# Mutating a nanobody against a Paenibacillus YD repeat protein

The target is a YD repeat-containing protein from Paenibacillus, possibly a single domain of it.

Target sequence: MVKATGEGKTVTYSYNGDGLLYERTEGEQTIRYYYDEEAKLMAEAIVTSGKAELTYVYIYDLYGQL

Starting nanobody: EVQLVESGGGLVQAGESLRLSCAASGSVDDIDFTGWYRQPPGKQREGVAAISTSSRTFYAESVKGRFAISKANAKNTVYLQMNSLRPEDTAVYYCKVFQGPHSYWGQGTQVTVSS

The site spans strands and loops. The target's Tyr22, Tyr34, Met42, Leu54 and Val57 offer aromatic and nonpolar surface, while its Arg32, Glu37 and Glu53 supply charges. The nanobody meets them with its three binding loops, CDR1 to CDR3, and part of its framework. Numbering is sequential along each chain and follows no antibody scheme.

All structures and binding outcomes here are computed predictions, with no measurement behind them. Each mutant is made from the best design so far, the incumbent, and replaces it only if predicted to bind better.

## p.Ser54Tyr and p.Gly100Leu

What happens when small residues in CDR2 and CDR3 become tyrosine and leucine?

Result: A large predicted loss. Ser54 hydrogen-bonds to target Glu53, and Gly100 grazes target Tyr22, Arg32 and Tyr34. The mutant cannot be placed reliably, so crowding at either position is only an inference.

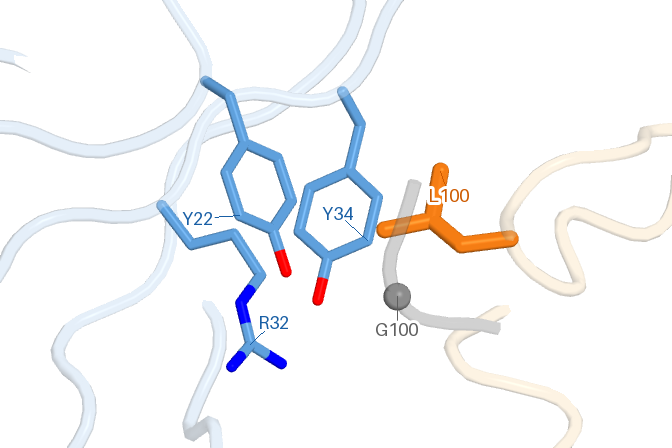
Close-up of p.Gly100Leu with target Tyr22, Arg32 and Tyr34, showing the old residue gray, the new orange and the target's blue. Throughout, dashed lines are the polar contacts of just the one model drawn; a bond that most other predictions lack is treated as absent in the text.

## p.Asp29Ser and p.Thr53Asp

Does it matter if CDR1 gives up an aspartate and CDR2 acquires one?

Result: Predicted binding is about the same. Position 29 has no lasting contact in either form, and position 53 merely brushes target Lys51 instead of Ala52. Neither aspartate seems engaged enough for its charge to count.

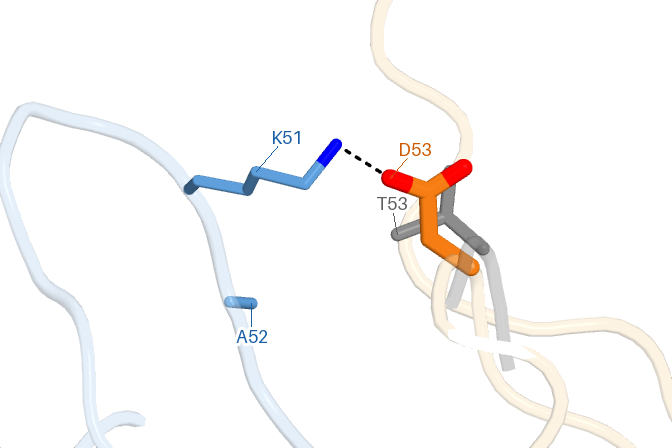
The p.Thr53Asp mutation beside target Lys51 and Ala52.

## p.Arg56Tyr and p.Gly100Ile

How does tyrosine in CDR2 fare alongside a branched isoleucine in CDR3?

Result: This is a much poorer predicted binder. In the incumbent, Arg56 hydrogen-bonds to the backbone of target Leu54; the mutant has no dependable pose. Losing that bond or overfilling the space at Gly100 could be responsible.

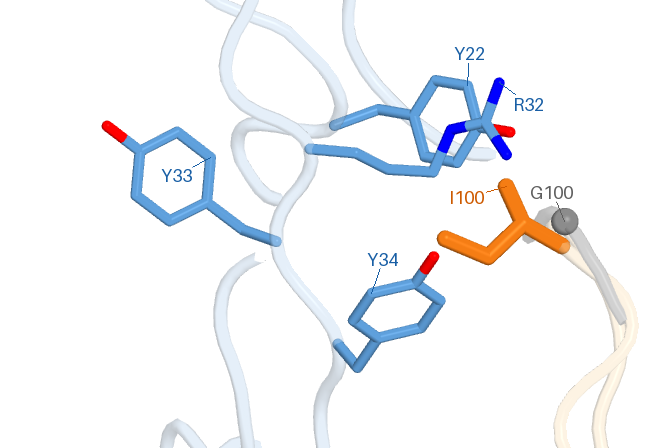
The p.Gly100Ile mutation, laid onto the incumbent's pose, with target Tyr22, Arg32, Tyr33 and Tyr34.

## p.Ser54Ala and p.Pro101Leu

What if CDR2 sheds a hydroxyl while CDR3 trades proline for leucine?

Result: The predicted effect is neutral. Ala54 cannot keep serine's hydrogen bond to target Glu53. Leu101 retains proline's contact with target Tyr22 and also reaches Asn16. These changes may be minor, or may cancel.

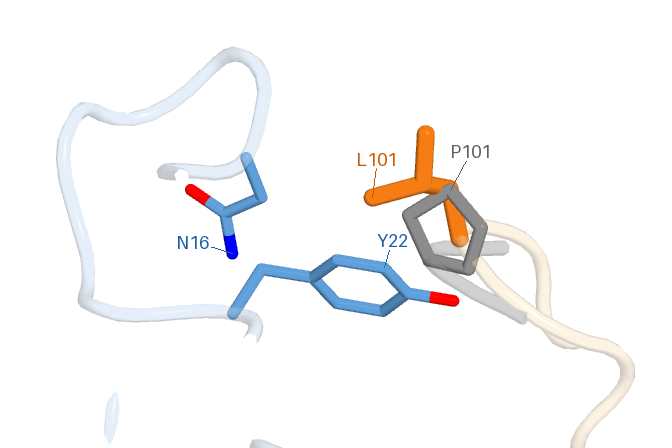
The p.Pro101Leu mutation with target Asn16 and Tyr22.

## p.Ser52Tyr and p.Ser54Tyr

What follows when two CDR2 serines become tyrosines?

Result: The mutant is expected to be a far weaker binder. Ser52 rests against target Leu54 and Ser54 bonds to target Glu53, whereas the tyrosines find no convincing placement. This loop may lie too close to the strand to admit rings.

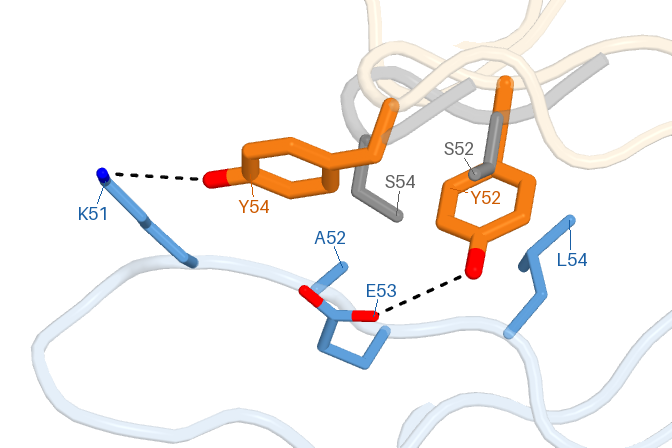
Mutations p.Ser52Tyr and p.Ser54Tyr along target Lys51, Ala52, Glu53 and Leu54.

## p.Ser54Arg and p.Phe98Thr

How does adding a positive charge to CDR2 combine with removing a CDR3 ring?

Result: The predicted effect is negative. Phe98 lies against target Tyr34, and threonine offers much less surface. Arginine might replace serine's bond to target Glu53 with a salt bridge, but the pose is too uncertain to tell.

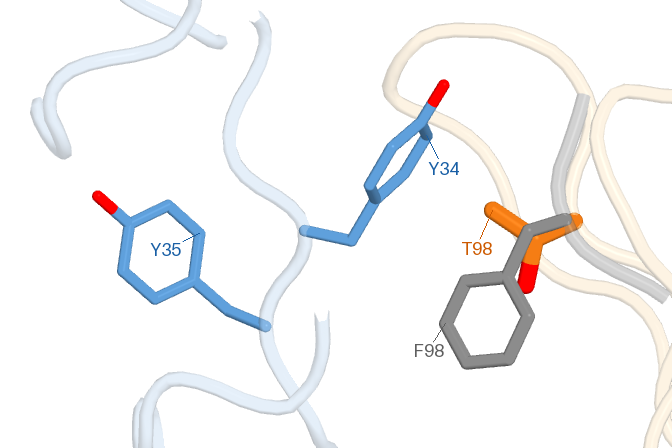
The p.Phe98Thr mutation near target Tyr34 and Tyr35.

## p.Asp32Ser and p.Ser52Gly

What comes of trimming side chains in both CDR1 and CDR2?

Result: A poorer predicted binder. Asp32 makes a salt bridge with target Arg32 and a hydrogen bond to target Tyr34. Serine lacks that charge, and glycine may loosen the loop beside target Leu54. No reliable pose emerges to distinguish these explanations.

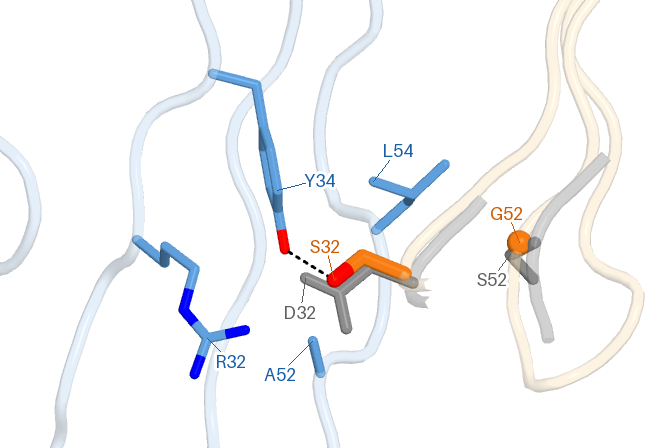
Mutations p.Asp32Ser and p.Ser52Gly with target Arg32, Tyr34, Ala52 and Leu54.

## p.Asp32Thr and p.Gly100Ala

What if that CDR1 aspartate becomes threonine and the CDR3 glycine becomes alanine?

Result: Predicted binding hardly changes. The pose shifts, and the salt bridges to target Arg32 and Glu37 disappear. However, Thr32 sits against target Tyr34 and Leu54, Ala100 meets target Tyr34, and binder Phe33 leaves that ring for target Met42 and Val57. New packing plausibly offsets the lost charge pairs.

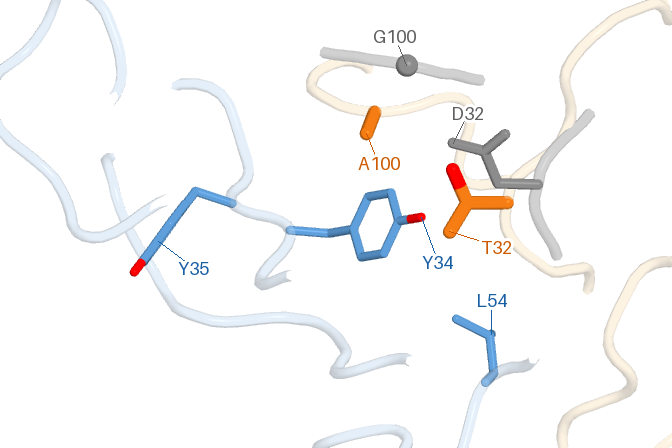
Mutations p.Asp32Thr and p.Gly100Ala with target Tyr34, Tyr35 and Leu54, the old binder laid onto the new pose.

## p.Ser54Ala and p.Lys96Gly

How does alanine in CDR2 fare when CDR3 also gives up its lysine?

Result: Neither a predicted gain nor a loss. The hydrogen bond to target Glu53 and the salt bridge to target Glu37 both go. Framework contacts may compensate: Arg45 pairs with target Asp36, and Gly47 forms a backbone hydrogen bond with target Tyr60.

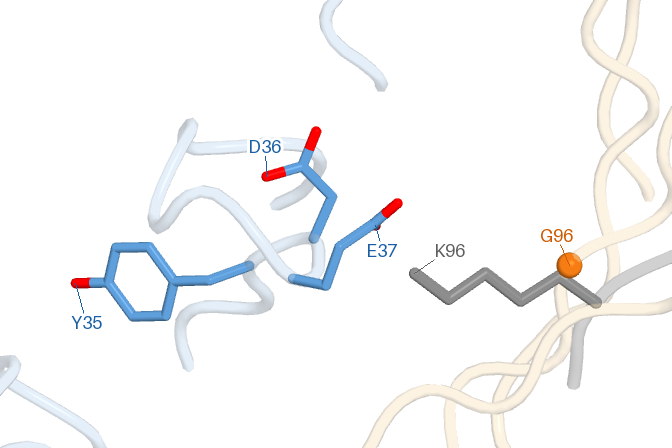
The p.Lys96Gly mutation beside target Tyr35, Asp36 and Glu37.

## p.Ala50Ile and p.Phe58Leu

What happens when one nonpolar CDR2 side chain grows and another shrinks?

Result: A predicted gain, and both mutations carry forward. Ala50 touches target Val57, while Ile50 also reaches target Leu66. Position 58 keeps target Val57 but exchanges Leu54 for Leu62 and Gly64. The pose shifts, bringing the framework against target Tyr60. Together, the branched side chains may fit this nonpolar patch more closely.

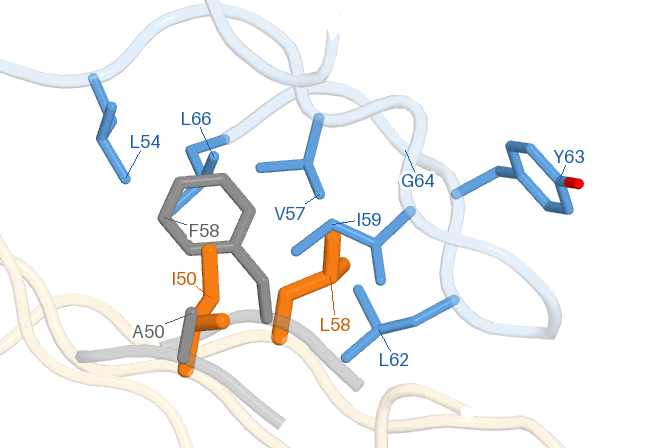
Mutations p.Ala50Ile and p.Phe58Leu with target residues including Leu54, Val57, Leu62, Gly64 and Leu66.

## p.Ser52Arg and p.Arg56Gly

Does it matter where CDR2 carries its arginine?

Result: The predicted effect is strongly negative. In the incumbent, Ser52 has no stable contact, while Arg56 pairs with target Glu53, bonds to the target Leu54 backbone and touches Leu66. Glycine has no side chain for these jobs, and Arg52 apparently cannot substitute, though the mutant's pose is unresolved.

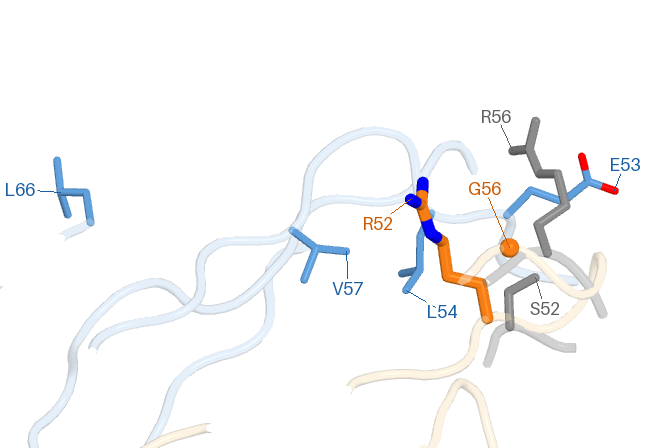
Mutations p.Ser52Arg and p.Arg56Gly with target Glu53, Leu54, Val57 and Leu66.

## p.Thr53Arg and p.Leu58Tyr

What do arginine and tyrosine bring to these two CDR2 positions?

Result: This better predicted binder becomes the incumbent. Thr53 only skims the target, but Arg53 lies along target Lys51 and hydrogen-bonds to the backbone of target Ala52. Tyr58 keeps target Val57 while releasing Gly64 and Leu62, the latter now met by binder Lys43 and Glu46. Arginine's reach may help, although neither mutation is tested alone.

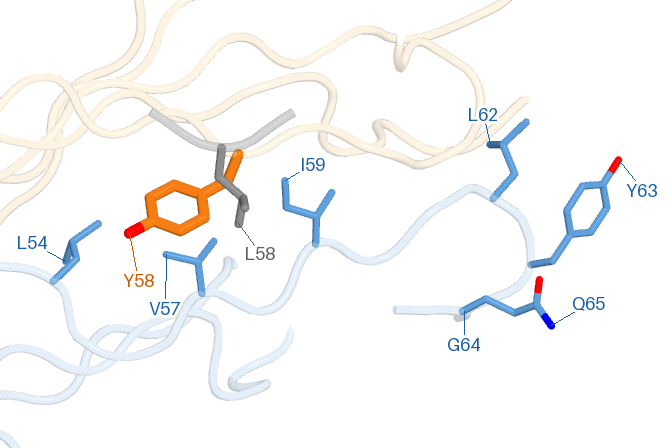
The p.Leu58Tyr mutation with target residues including Val57, Leu62 and Gly64.

## p.Ser52Asn and p.Arg53Lys

How does CDR2 respond to swaps that preserve polarity and charge?

Result: Much weaker binding is expected. Ser52 now touches target Leu54, and Arg53 bonds to the target backbone. Asparagine may be too large, or lysine may miss arginine's bonding geometry; without a trustworthy pose, both remain guesses.

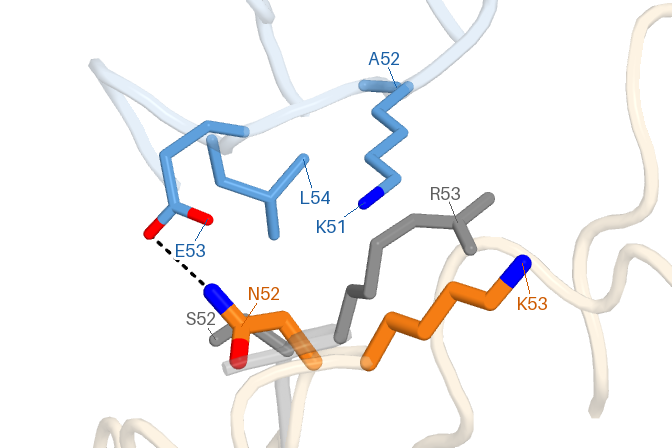
Mutations p.Ser52Asn and p.Arg53Lys along target Lys51, Ala52, Glu53 and Leu54.

## p.Thr34Ser and p.Phe98Trp

What if CDR1 drops a methyl group and CDR3 takes a larger ring?

Result: The mutant is expected to be a stronger binder and takes over as incumbent. Binder position 34 makes no steady contact either way. Trp98 meets target Tyr34 and Met42, just as Phe98 does. Its broader face may cover them better, but the unchanged partners leave the gain unexplained.

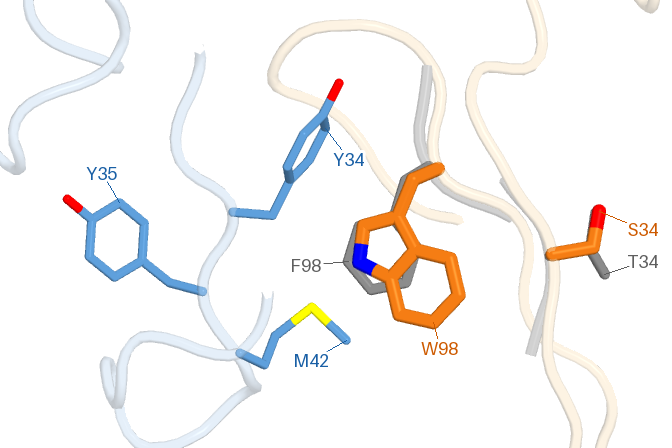
Mutations p.Thr34Ser and p.Phe98Trp with target Tyr34, Tyr35 and Met42.

## p.Arg53Lys and p.Ser54Asp

How do neighboring lysine and aspartate fare in CDR2?

Result: The predicted loss is large. Arg53 holds target Lys51 and Ala52, and Ser54 bonds to target Glu53, but neither replacement stays in contact. Binder Ser52 also loses its bond to that glutamate, whose negative charge may repel the aspartate.

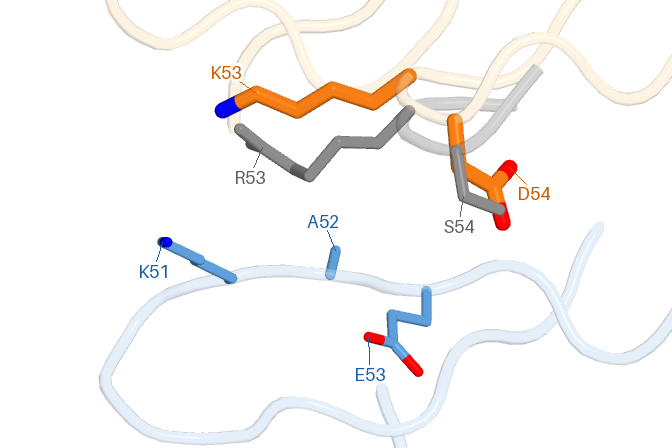
Mutations p.Arg53Lys and p.Ser54Asp beside target Lys51, Ala52 and Glu53.

## p.Ser54Asn and p.Tyr58Asn

What happens with asparagine at both of these CDR2 positions?

Result: A far poorer predicted binder. Asn54 scarcely meets target Glu53, forfeiting serine's hydrogen bonding. Asn58 still touches target Val57, but binder Ile50 no longer does. A polar amide probably suits that nonpolar patch less than leucine or a ring.

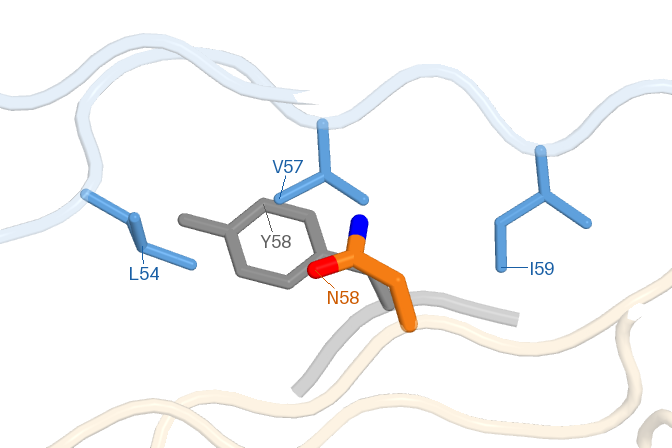
The p.Tyr58Asn mutation with target Leu54, Val57 and Ile59.

## p.Ser54Arg and p.Gly100Trp

What do arginine in CDR2 and tryptophan in CDR3 do together?

Result: Predicted binding falls sharply. Binder Arg54 and Arg53 form salt bridges with target Glu53, and Trp100 spreads across target Tyr22, Glu23, Arg32 and Tyr34. Yet the serine hydrogen bonds to Glu53 vanish, and binder Asp32 and Pro101 lose their packing against the target tyrosines. The added bulk seems to disturb the existing fit.

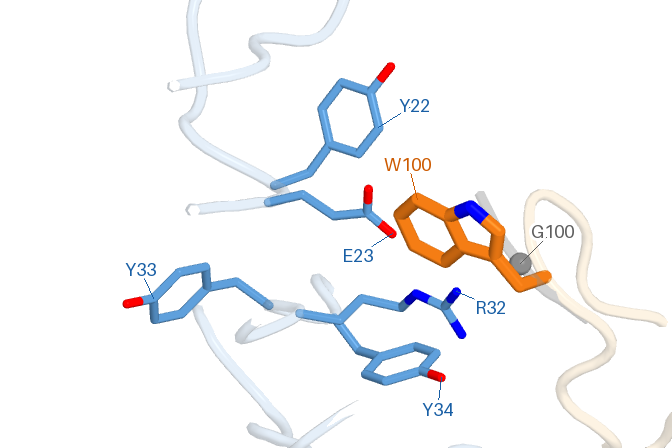
The p.Gly100Trp mutation with target Tyr22, Glu23, Arg32, Tyr33 and Tyr34.

## p.Phe33Leu and p.Gly100Val

What if a CDR1 ring becomes leucine and the CDR3 glycine becomes valine?

Result: This mutant is expected to bind much more weakly. Leu33 keeps phenylalanine's partners except target Ala43, and Val100 presses on target residues that glycine only grazes. Meanwhile, binder Ser52 loses its hydrogen bond and Arg53 lets go of target Lys51 and Ala52, suggesting that the disturbance spreads to CDR2.

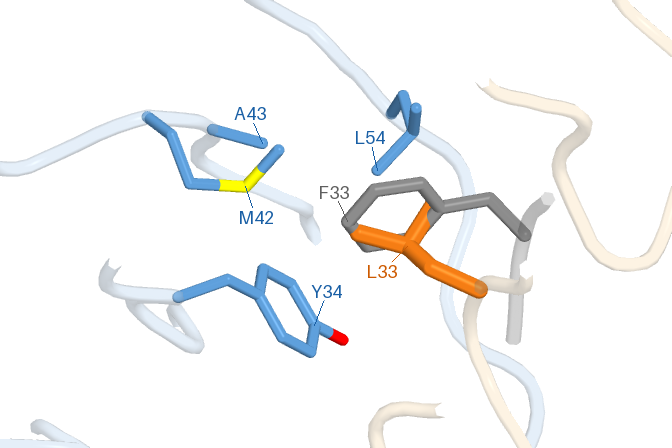
The p.Phe33Leu mutation with target Tyr34, Met42, Ala43 and Leu54.

## The final design and what the target favors

The best design carries p.Thr34Ser, p.Ala50Ile, p.Thr53Arg, p.Phe58Tyr (by way of leucine) and p.Phe98Trp. It is a far better predicted binder than the start, with a confidently modelled interface.

Final nanobody: EVQLVESGGGLVQAGESLRLSCAASGSVDDIDFSGWYRQPPGKQREGVAIISRSSRTYYAESVKGRFAISKANAKNTVYLQMNSLRPEDTAVYYCKVWQGPHSYWGQGTQVTVSS

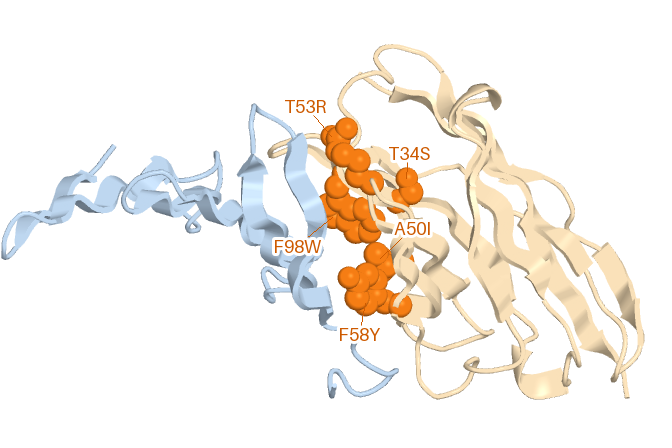
The final complex, with the target pale blue, the binder pale orange and side chains that differ from the start as orange spheres.

Because mutations come in pairs, preferences at single positions are inferences. The predictions favor aromatic binder residues, Phe33 and Trp98, over target Tyr34 and Met42, and substantial nonpolar surface from Ile50 and Tyr58 on target Val57. Along the target strand from Lys51 to Leu54, they favor hydrogen bonds from small serines at binder positions 52 and 54 and long arginines at 53 and 56. Alanine at 54 is tolerated in the starting background.

Binder Asp32 and Lys96 pair with target Arg32 and Glu37, though these bridges appear dispensable when other contacts arise. The framework contributes too, with Trp105 on target Glu37, and Lys43 and Glu46 on target Leu62.

The predictions disfavor every mutant that replaces binder Ser52 or Arg56, swaps Arg53 for lysine, enlarges Ser54, or puts anything bigger than alanine at position 100. They favor keeping positions 54 and 100 small, even when a larger side chain would touch more of the target.